Client: The target is a YhcG N-terminal domain-containing protein from Flavobacterium: MAENINNTAFIEADLISELSRLAEQTKQQANSSSVLLFWEIGFKINETILDKKLSENARQIVTALSLELTDKFGSNFEEKNLRTMMRFADEFADKEIVARLSRQLRWSHFLAILPINNTEAKLFYANQIKDLLMSVNDLGEQIAAKTFKRTETGKY

The starting design is a 71-residue minibinder: SEEEFEREMLELEDEFNDGFEEIVDYLEEVKRNNPDISDEELDDLYAELVAPLFREMKEKEEAIKEKYRNQ

Structure prediction before any mutation:
Amino acid sequence: MAENINNTAFIEADLISELSRLAEQTKQQANSSSVLLFWEIGFKINETILDKKLSENARQIVTALSLELTDKFGSNFEEKNLRTMMRFADEFADKEIVARLSRQLRWSHFLAILPINNTEAKLFYANQIKDLLMSVNDLGEQIAAKTFKRTETGKY
Amino acid sequence: SEEEFEREMLELEDEFNDGFEEIVDYLEEVKRNNPDISDEELDDLYAELVAPLFREMKEKEEAIKEKYRNQ
């Protein structure tokens, strides 16, 4: 049985190639304009795991990808960061929405709202950043003060 | 200089992101250890844990801005 041989060998070849192109682009744009590229990296990993039905192997796959990409492109691709990119793509599935938001929101803005489980609260804070041009610190003050709950419905 | 200001602000942002990831790791552990915990309880816990991080980052950001305002 070939189950003890990590199936990531053949998947890594295609996925590593795709992720390496994206990672190379992030090296050229080392700032907030890389948000969409981070989204695409997370999306490609999620898509491959789902399409190949590798959910039971997802942890091994992410670890192997992290080792390869970190070696080539640096610490931005450590396992925690890849899992965050994967969560980002899972939570914001519409690429056109992400592309639009990324023109106004920095990576740190997305990092601050991703742990929020309430979907309405998450959207409330994303819109507040956009509408009020908030810094990451302004956003953090709103989250810490539980502003969504105080405005009741987050209709902004 | 302007380049030094921008470098310090980027380093601060990286420090914030690291602290942020520590909070996320802790919340994942809480969820693993408390499988019945509600999303609302987790979101309330997140708001409480992130408050001192943002206060610290704001204080440091203001110190950097003051440092470069006076050259």
């Amino acid at each position: 049985m070939a189950e003890n041989i990590n199936n990531t060998a053949f998947i890594e070849a295609d996925l590593i190639s795709e992720l390496s192109r994206l990672a190379e682009q992030t090296k050229q744009q080392a700032n907030s304009s890389s948000v969409l590229l981070f989204w695409e990296i997370g999306f490609k990993i999620n898509e491959t795991i789902l399409d190949k039905k590798l959910s039971e192997n997802a942890r091994q796959i992410v670890t192997a990808l992290s080792l390869e990409l970190t070696d080539k492109f640096g610490s931005n691709f450590e396992e925690k960061n890849l899992r965050t990119m994967m969560r980002f793509a899972d939570e914001f599935a519409d690429k056109e929405i992400v592309a639009r938001l990324s023109r106004q929101l920095r990576w740190s803005h997305f990092l601050a709202i991703l742990p929020i489980n309430n979907t309405e609260a998450k959207l409330f804070y994303a819109n507040q950043i956009k509408d009020l041009l908030m810094s990451v610190n302004d956003l953090g003050e709103q989250i810490a003060a539980k502003t969504f709950k105080r405005t009741e419905t987050g209709k902004y | 200089s302007e380049e030094e200001f921008e470098r310090e602000m980027l380093e601060l942002e990286d420090e914030f992101n690291d602290g942020f990831e520590e909070i996320v790791d802790y919340l994942e552990e809480v969820k693993r250890n408390n499988p019945d915990i509600s999303d609302e309880e987790l979101d309330d816990l997140y708001a409480e844990l992130v408050a001192p991080l943002f206060r610290e980052m704001k204080e440091k950001e203001e110190a950097i801005k003051e440092k470069y305002r006076n050259q």

Where does it sit?

Consultant: Its two helices cover a largely helical site, with hydrophobic Leu111, Pro115 and Val136 alongside basic Lys80, Arg87, Arg106 and Lys146. Residues numbered 80 or higher are the target's; lower ones are the binder's unless noted. All structures and outcomes here are computed, not measured.

Client: Asn17 hydrogen-bonds to Ser108 and touches Leu111, while Asp43 bonds to Asn117 and Asn118. Would N17D+D43N change binding?

Consultant: Yes, it is predicted to weaken, so neither mutation stays. Asp17 keeps its contacts, but Asn43 loses hydrogen bonds to the Asn118 backbone and Asn117 side chain, which may explain the drop.

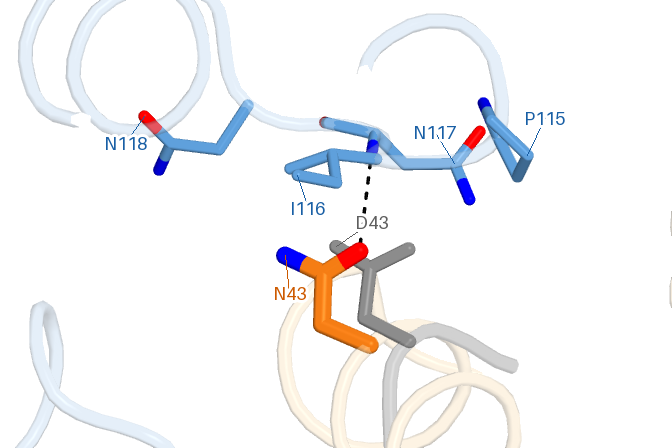
D43N beside Asn117 and Asn118, with the old side chain gray, the new orange and target residues blue. These views use one predicted model apiece and draw its polar contacts as dashes; the description keeps to bonds found in a majority of the models.

Client: Does binding rise with N17D alone, beside Ser108 and Leu111?

Consultant: No, predicted binding stays flat, and the starting design remains the parent sequence. Both contacts persist, and the result points to D43N as the previous step's liability.

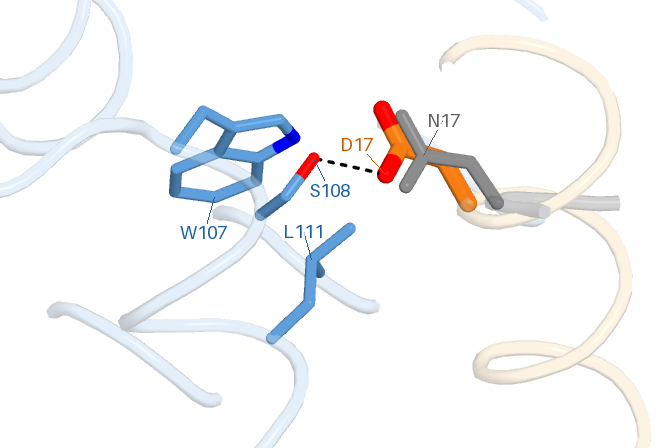
N17D near Trp107, Ser108 and Leu111.

Client: Glu21 rests against Lys80. Does N17D+E21L damage the interface?

Consultant: No, binding is expected to benefit, and both mutations carry forward. Leu21 reaches Thr84 as well as Lys80. Since N17D alone is neutral, leucine's nonpolar packing probably supplies the gain.

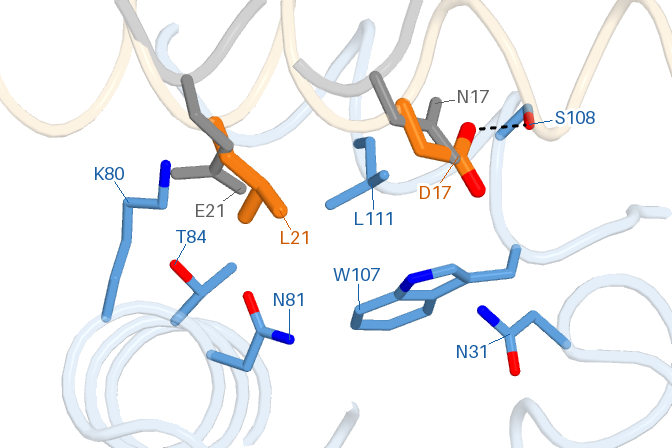
E21L and N17D with Lys80, Thr84, Ser108 and Leu111.

Client: Glu13 salt-bridges Arg106, Glu22 grazes Lys80, and Val24 touches Pro115. Does E13K+E22Y+V24N make a better binder?

Consultant: No, a worse one in the prediction. Asn24 adds a hydrogen bond to Arg87, but Lys13 and Tyr22 find no lasting partner. Placing a positive charge near Arg106 is a plausible cause.

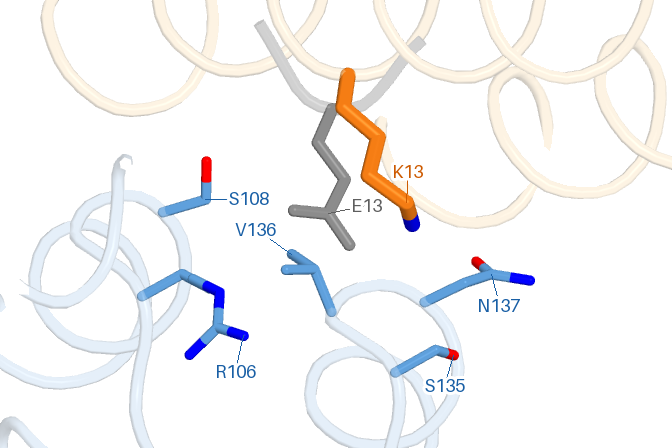
E13K near Arg106 and Val136.

Client: Leu21 meets Lys80 and Thr84, Asp39 meets Asn117, and Tyr46 nestles among Ala112, Pro115, Ile116 and Ile143. Would L21D+D39T+Y46W bind any differently?

Consultant: Yes, far more weakly, as modelled. Thr39 keeps Asn117, but Asp21 loses Thr84, and Trp46 loses both isoleucines. Poorer nonpolar packing on both helices may be responsible.

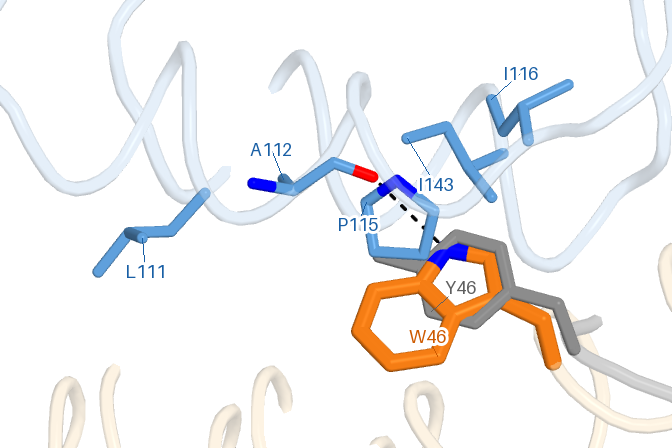
Y46W among Ala112, Pro115, Ile116 and Ile143.

Client: Glu13 and Glu28 pair with Arg106 and Arg87, respectively. Does binding rise after E13K+E28Q?

Consultant: No, predicted binding falls. Both salt bridges vanish, suggesting that these arginines prefer acidic partners, though neither mutation is isolated.

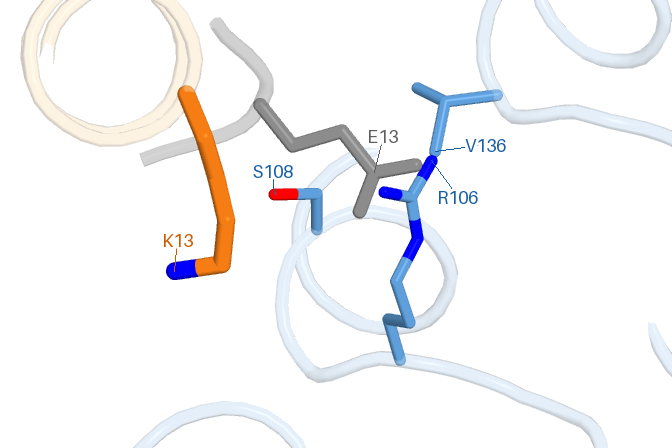
E13K with Arg106, Ser108 and Val136.

Client: Asp17 bonds to Ser108, Asp44 pairs with Lys146 and Lys149, and Met57 touches Val136 and Asn137. Does D17L+D44Q+M57P harm the interface?

Consultant: Yes, binding is expected to suffer. Leu17 trades its hydrogen bond for packing that extends to the target's Asn31 and Trp107. Gln44 only hydrogen-bonds to Lys146, and Pro57 scarcely reaches Asn137. Lost salt bridges or proline straining the helix could explain it.

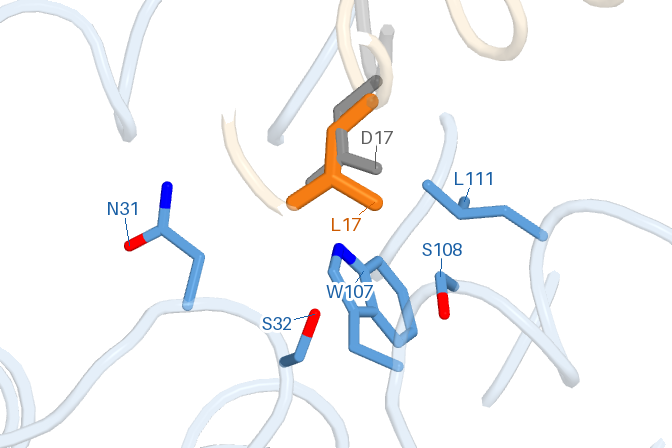
D17L near the target's Asn31, Trp107, Ser108 and Leu111.

Client: Asp17 bonds to Ser108, and Glu61 to Asn137. Does D17N+E61T improve the binder?

Consultant: No, it is predicted to be no different, so the parent sequence stands. Both replacements preserve those hydrogen bonds, which apparently need no charge.

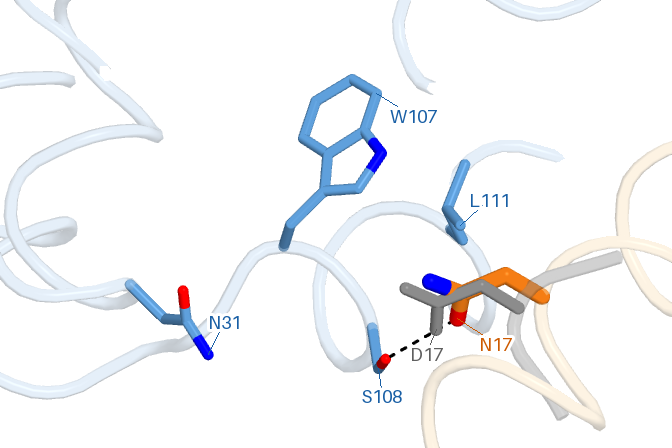
D17N beside Ser108 and Leu111.

Client: Phe20 lies against Leu111, Ala112 and Val136, and Asp43 holds the Ile116 to Asn118 stretch. Would F20M+D43N alter binding?

Consultant: Yes, computed binding strengthens, and both join the parent sequence. Met20 touches Leu111, and Asn43 keeps its Asn117 bonds but loses Asn118. Elsewhere, Phe16 gains Ser108 and Val136, and Glu13 bonds to Ser108, while Leu21 and Val24 lose some packing. Flexible methionine may let the helix resettle, offsetting D43N or changing its effect.

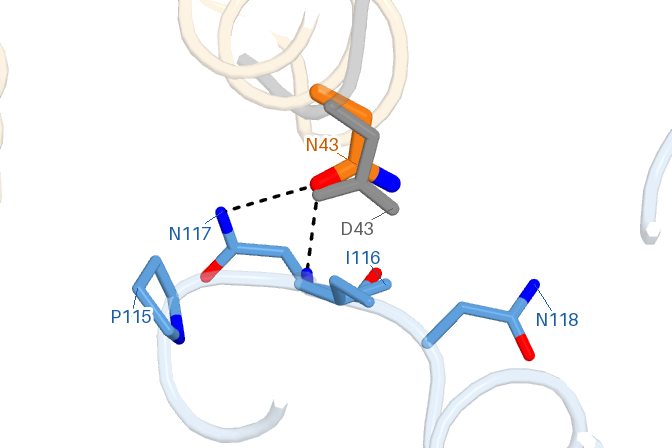
D43N with Ile116, Asn117 and Asn118.

Client: Val24 now only brushes Thr84, Leu111 and Pro115. Does binding rise after V24I?

Consultant: Yes, it rises in the prediction, and the mutation is kept. Ile24 settles against Leu111 and Pro115, and Leu21 regains Thr84. The extra carbon probably fills a hydrophobic gap.

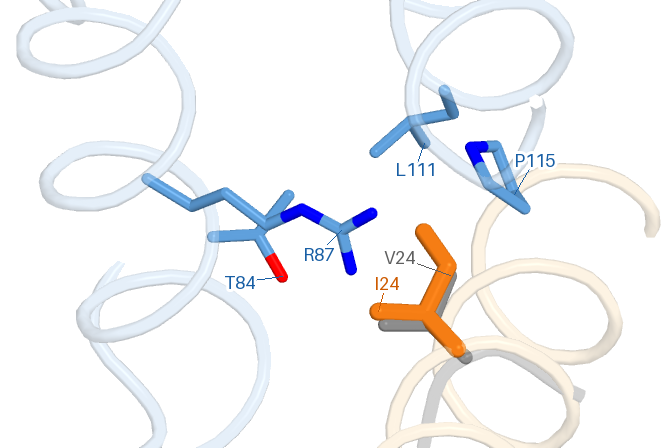
V24I beside Leu111 and Pro115.

Client: Ala47 has no stable partner. Does A47I damage the interface?

Consultant: No, binding is expected to hold, and the parent sequence keeps alanine. Ile47 reaches Ala144 and Lys146, but that contact seems to add little.

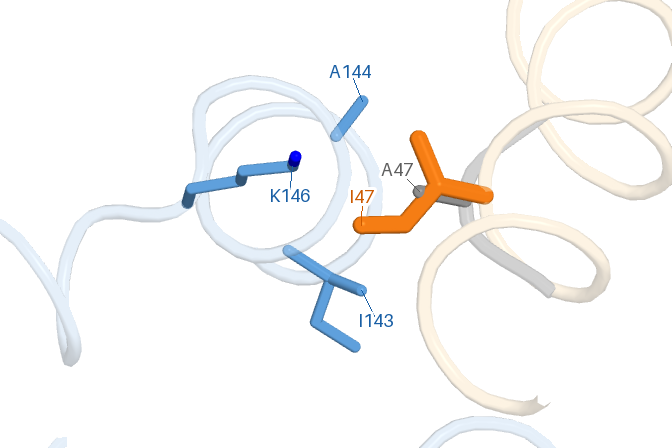
A47I near Ile143, Ala144 and Lys146.

Client: Glu13 engages Arg106 and Ser108, and Met20 touches Leu111 and Ala112. Tyr46 bonds to Ala112's backbone and covers Pro115 and Ile116. Does E13A+M20L+Y46K make a better binder?

Consultant: No, a far worse one by prediction, with no reliable bound arrangement to inspect. Removing a salt bridge while putting charge on a hydrophobic patch could be the cause.

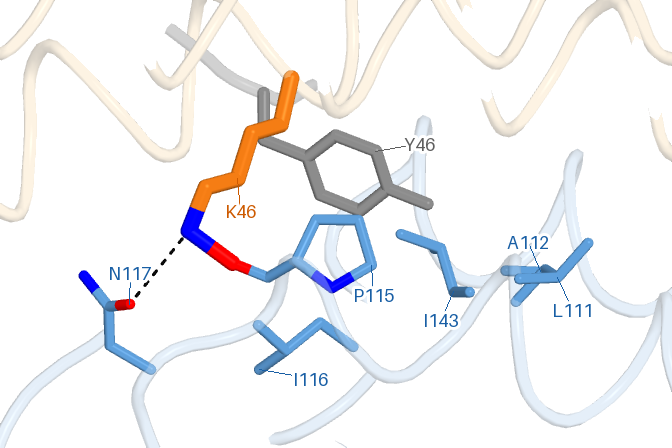
Y46K with Ala112, Pro115 and Ile116.

Client: Asp17 bonds to Ser108, Asp25 touches Lys80 and pairs with Arg83, and Ala47 is free. Would D17I+D25E+A47S change binding?

Consultant: No, modelled binding is essentially the same, and none is kept. Ile17 loses the hydrogen bond but reaches Trp107, Glu25 adds a Lys80 salt bridge, and Ser47 makes only glancing contact. Gains and losses may cancel.

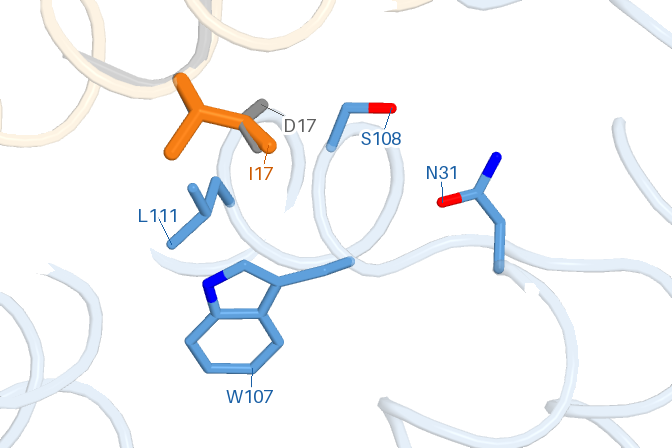
D17I beside Trp107, Ser108 and Leu111.

Client: Glu40 and Ala47 lack stable partners, while Glu61 bonds to Asn137. Does binding rise after E40D+A47I+E61T?

Consultant: Yes, predicted binding rises, and all three carry forward. Asp40 salt-bridges Lys149, Ile47 meets Lys146, and both Thr61 and Lys58 bond to Asn137. A47I and E61T appear in earlier neutral steps, so the new bridge is a plausible contributor, but the gain may need the combination.

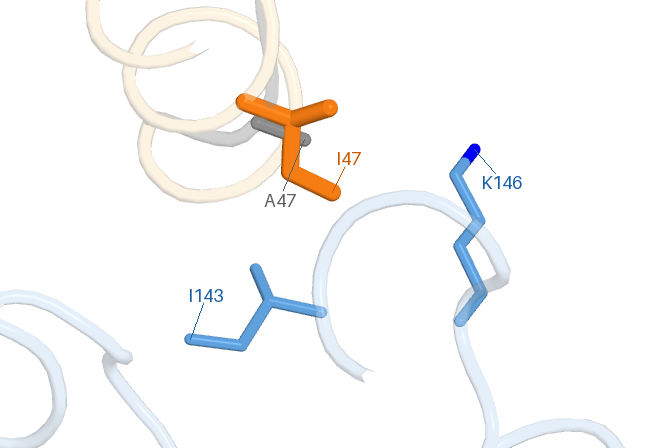
A47I with Ile143 and Lys146.

Client: Leu10 skims the target's Asn31 and Arg106, Asp25 meets Lys80 and Arg83, and Leu42 touches Asn117. Does L10N+D25W+L42H hurt the interface?

Consultant: No, computed binding holds, leaving the parent sequence unchanged. Asn10 stays marginal, and His42 bonds to Pro115's backbone. Trp25 lies against Arg83 and hydrogen-bonds to Thr84 and Lys80's backbone, perhaps compensating for the lost salt bridge.

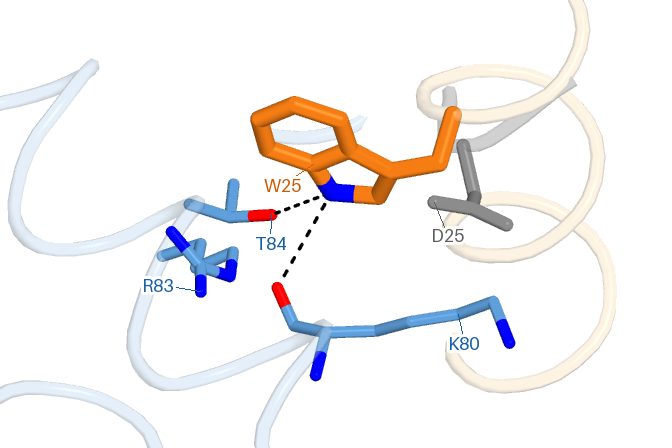
D25W near Lys80, Arg83 and Thr84.

Client: Asp25 pairs with Arg83, and Met57 now just grazes Asn137. Does D25E+M57H make a better binder?

Consultant: No, it is predicted to be no different, and neither is adopted. Glu25 adds a Lys80 bridge, His57 remains peripheral, and Thr61 loses its Asn137 bond. An extra bridge may be worth little where water competes.

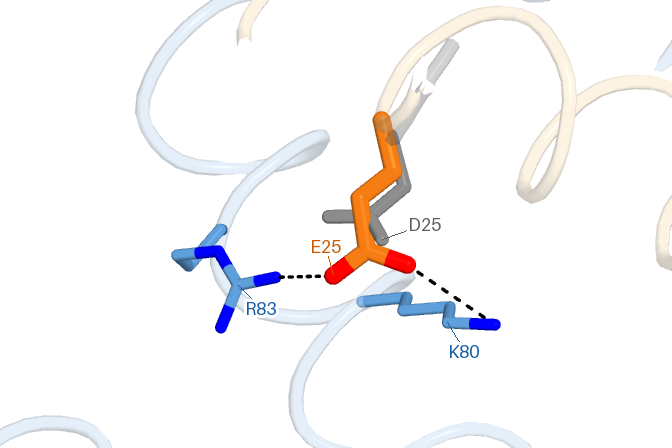
D25E with Lys80 and Arg83.

Client: Which design comes out best?

Consultant: The one carrying N17D+F20M+E21L+V24I+E40D+D43N+A47I+E61T, with a confidently modelled interface and far better predicted binding than the start: SEEEFEREMLELEDEFDDGMLEIIDYLEEVKRNNPDISDDELNDLYIELVAPLFREMKEKTEAIKEKYRNQ

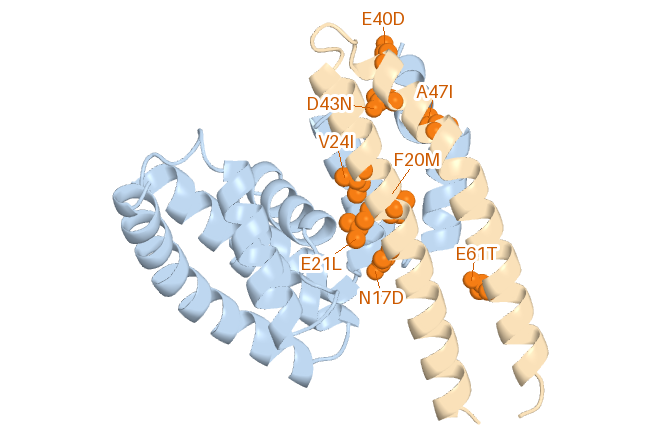
The final complex, with the target pale blue, the binder pale orange and mutated side chains as orange spheres.

Client: What does this target want from a binder?

Consultant: The predictions favor a nonpolar center: Met20, Leu21 and Ile24 around Leu111, Phe16 on Val136, Phe54 on Ile143, and Tyr46 covering Pro115 and Ile116 while bonding to Ala112. Around it, they favor acids at 13, 28, 40 and 44, facing Arg106, Arg87, Lys149 and Lys146, and hydrogen-bonding side chains at 43 and 61. Positions 17, 25 and 47 tolerate varied chemistry. They argue against lysine at 13, aspartate at 21, tryptophan or lysine at 46 and proline at 57, although each of those warnings comes from combined mutations.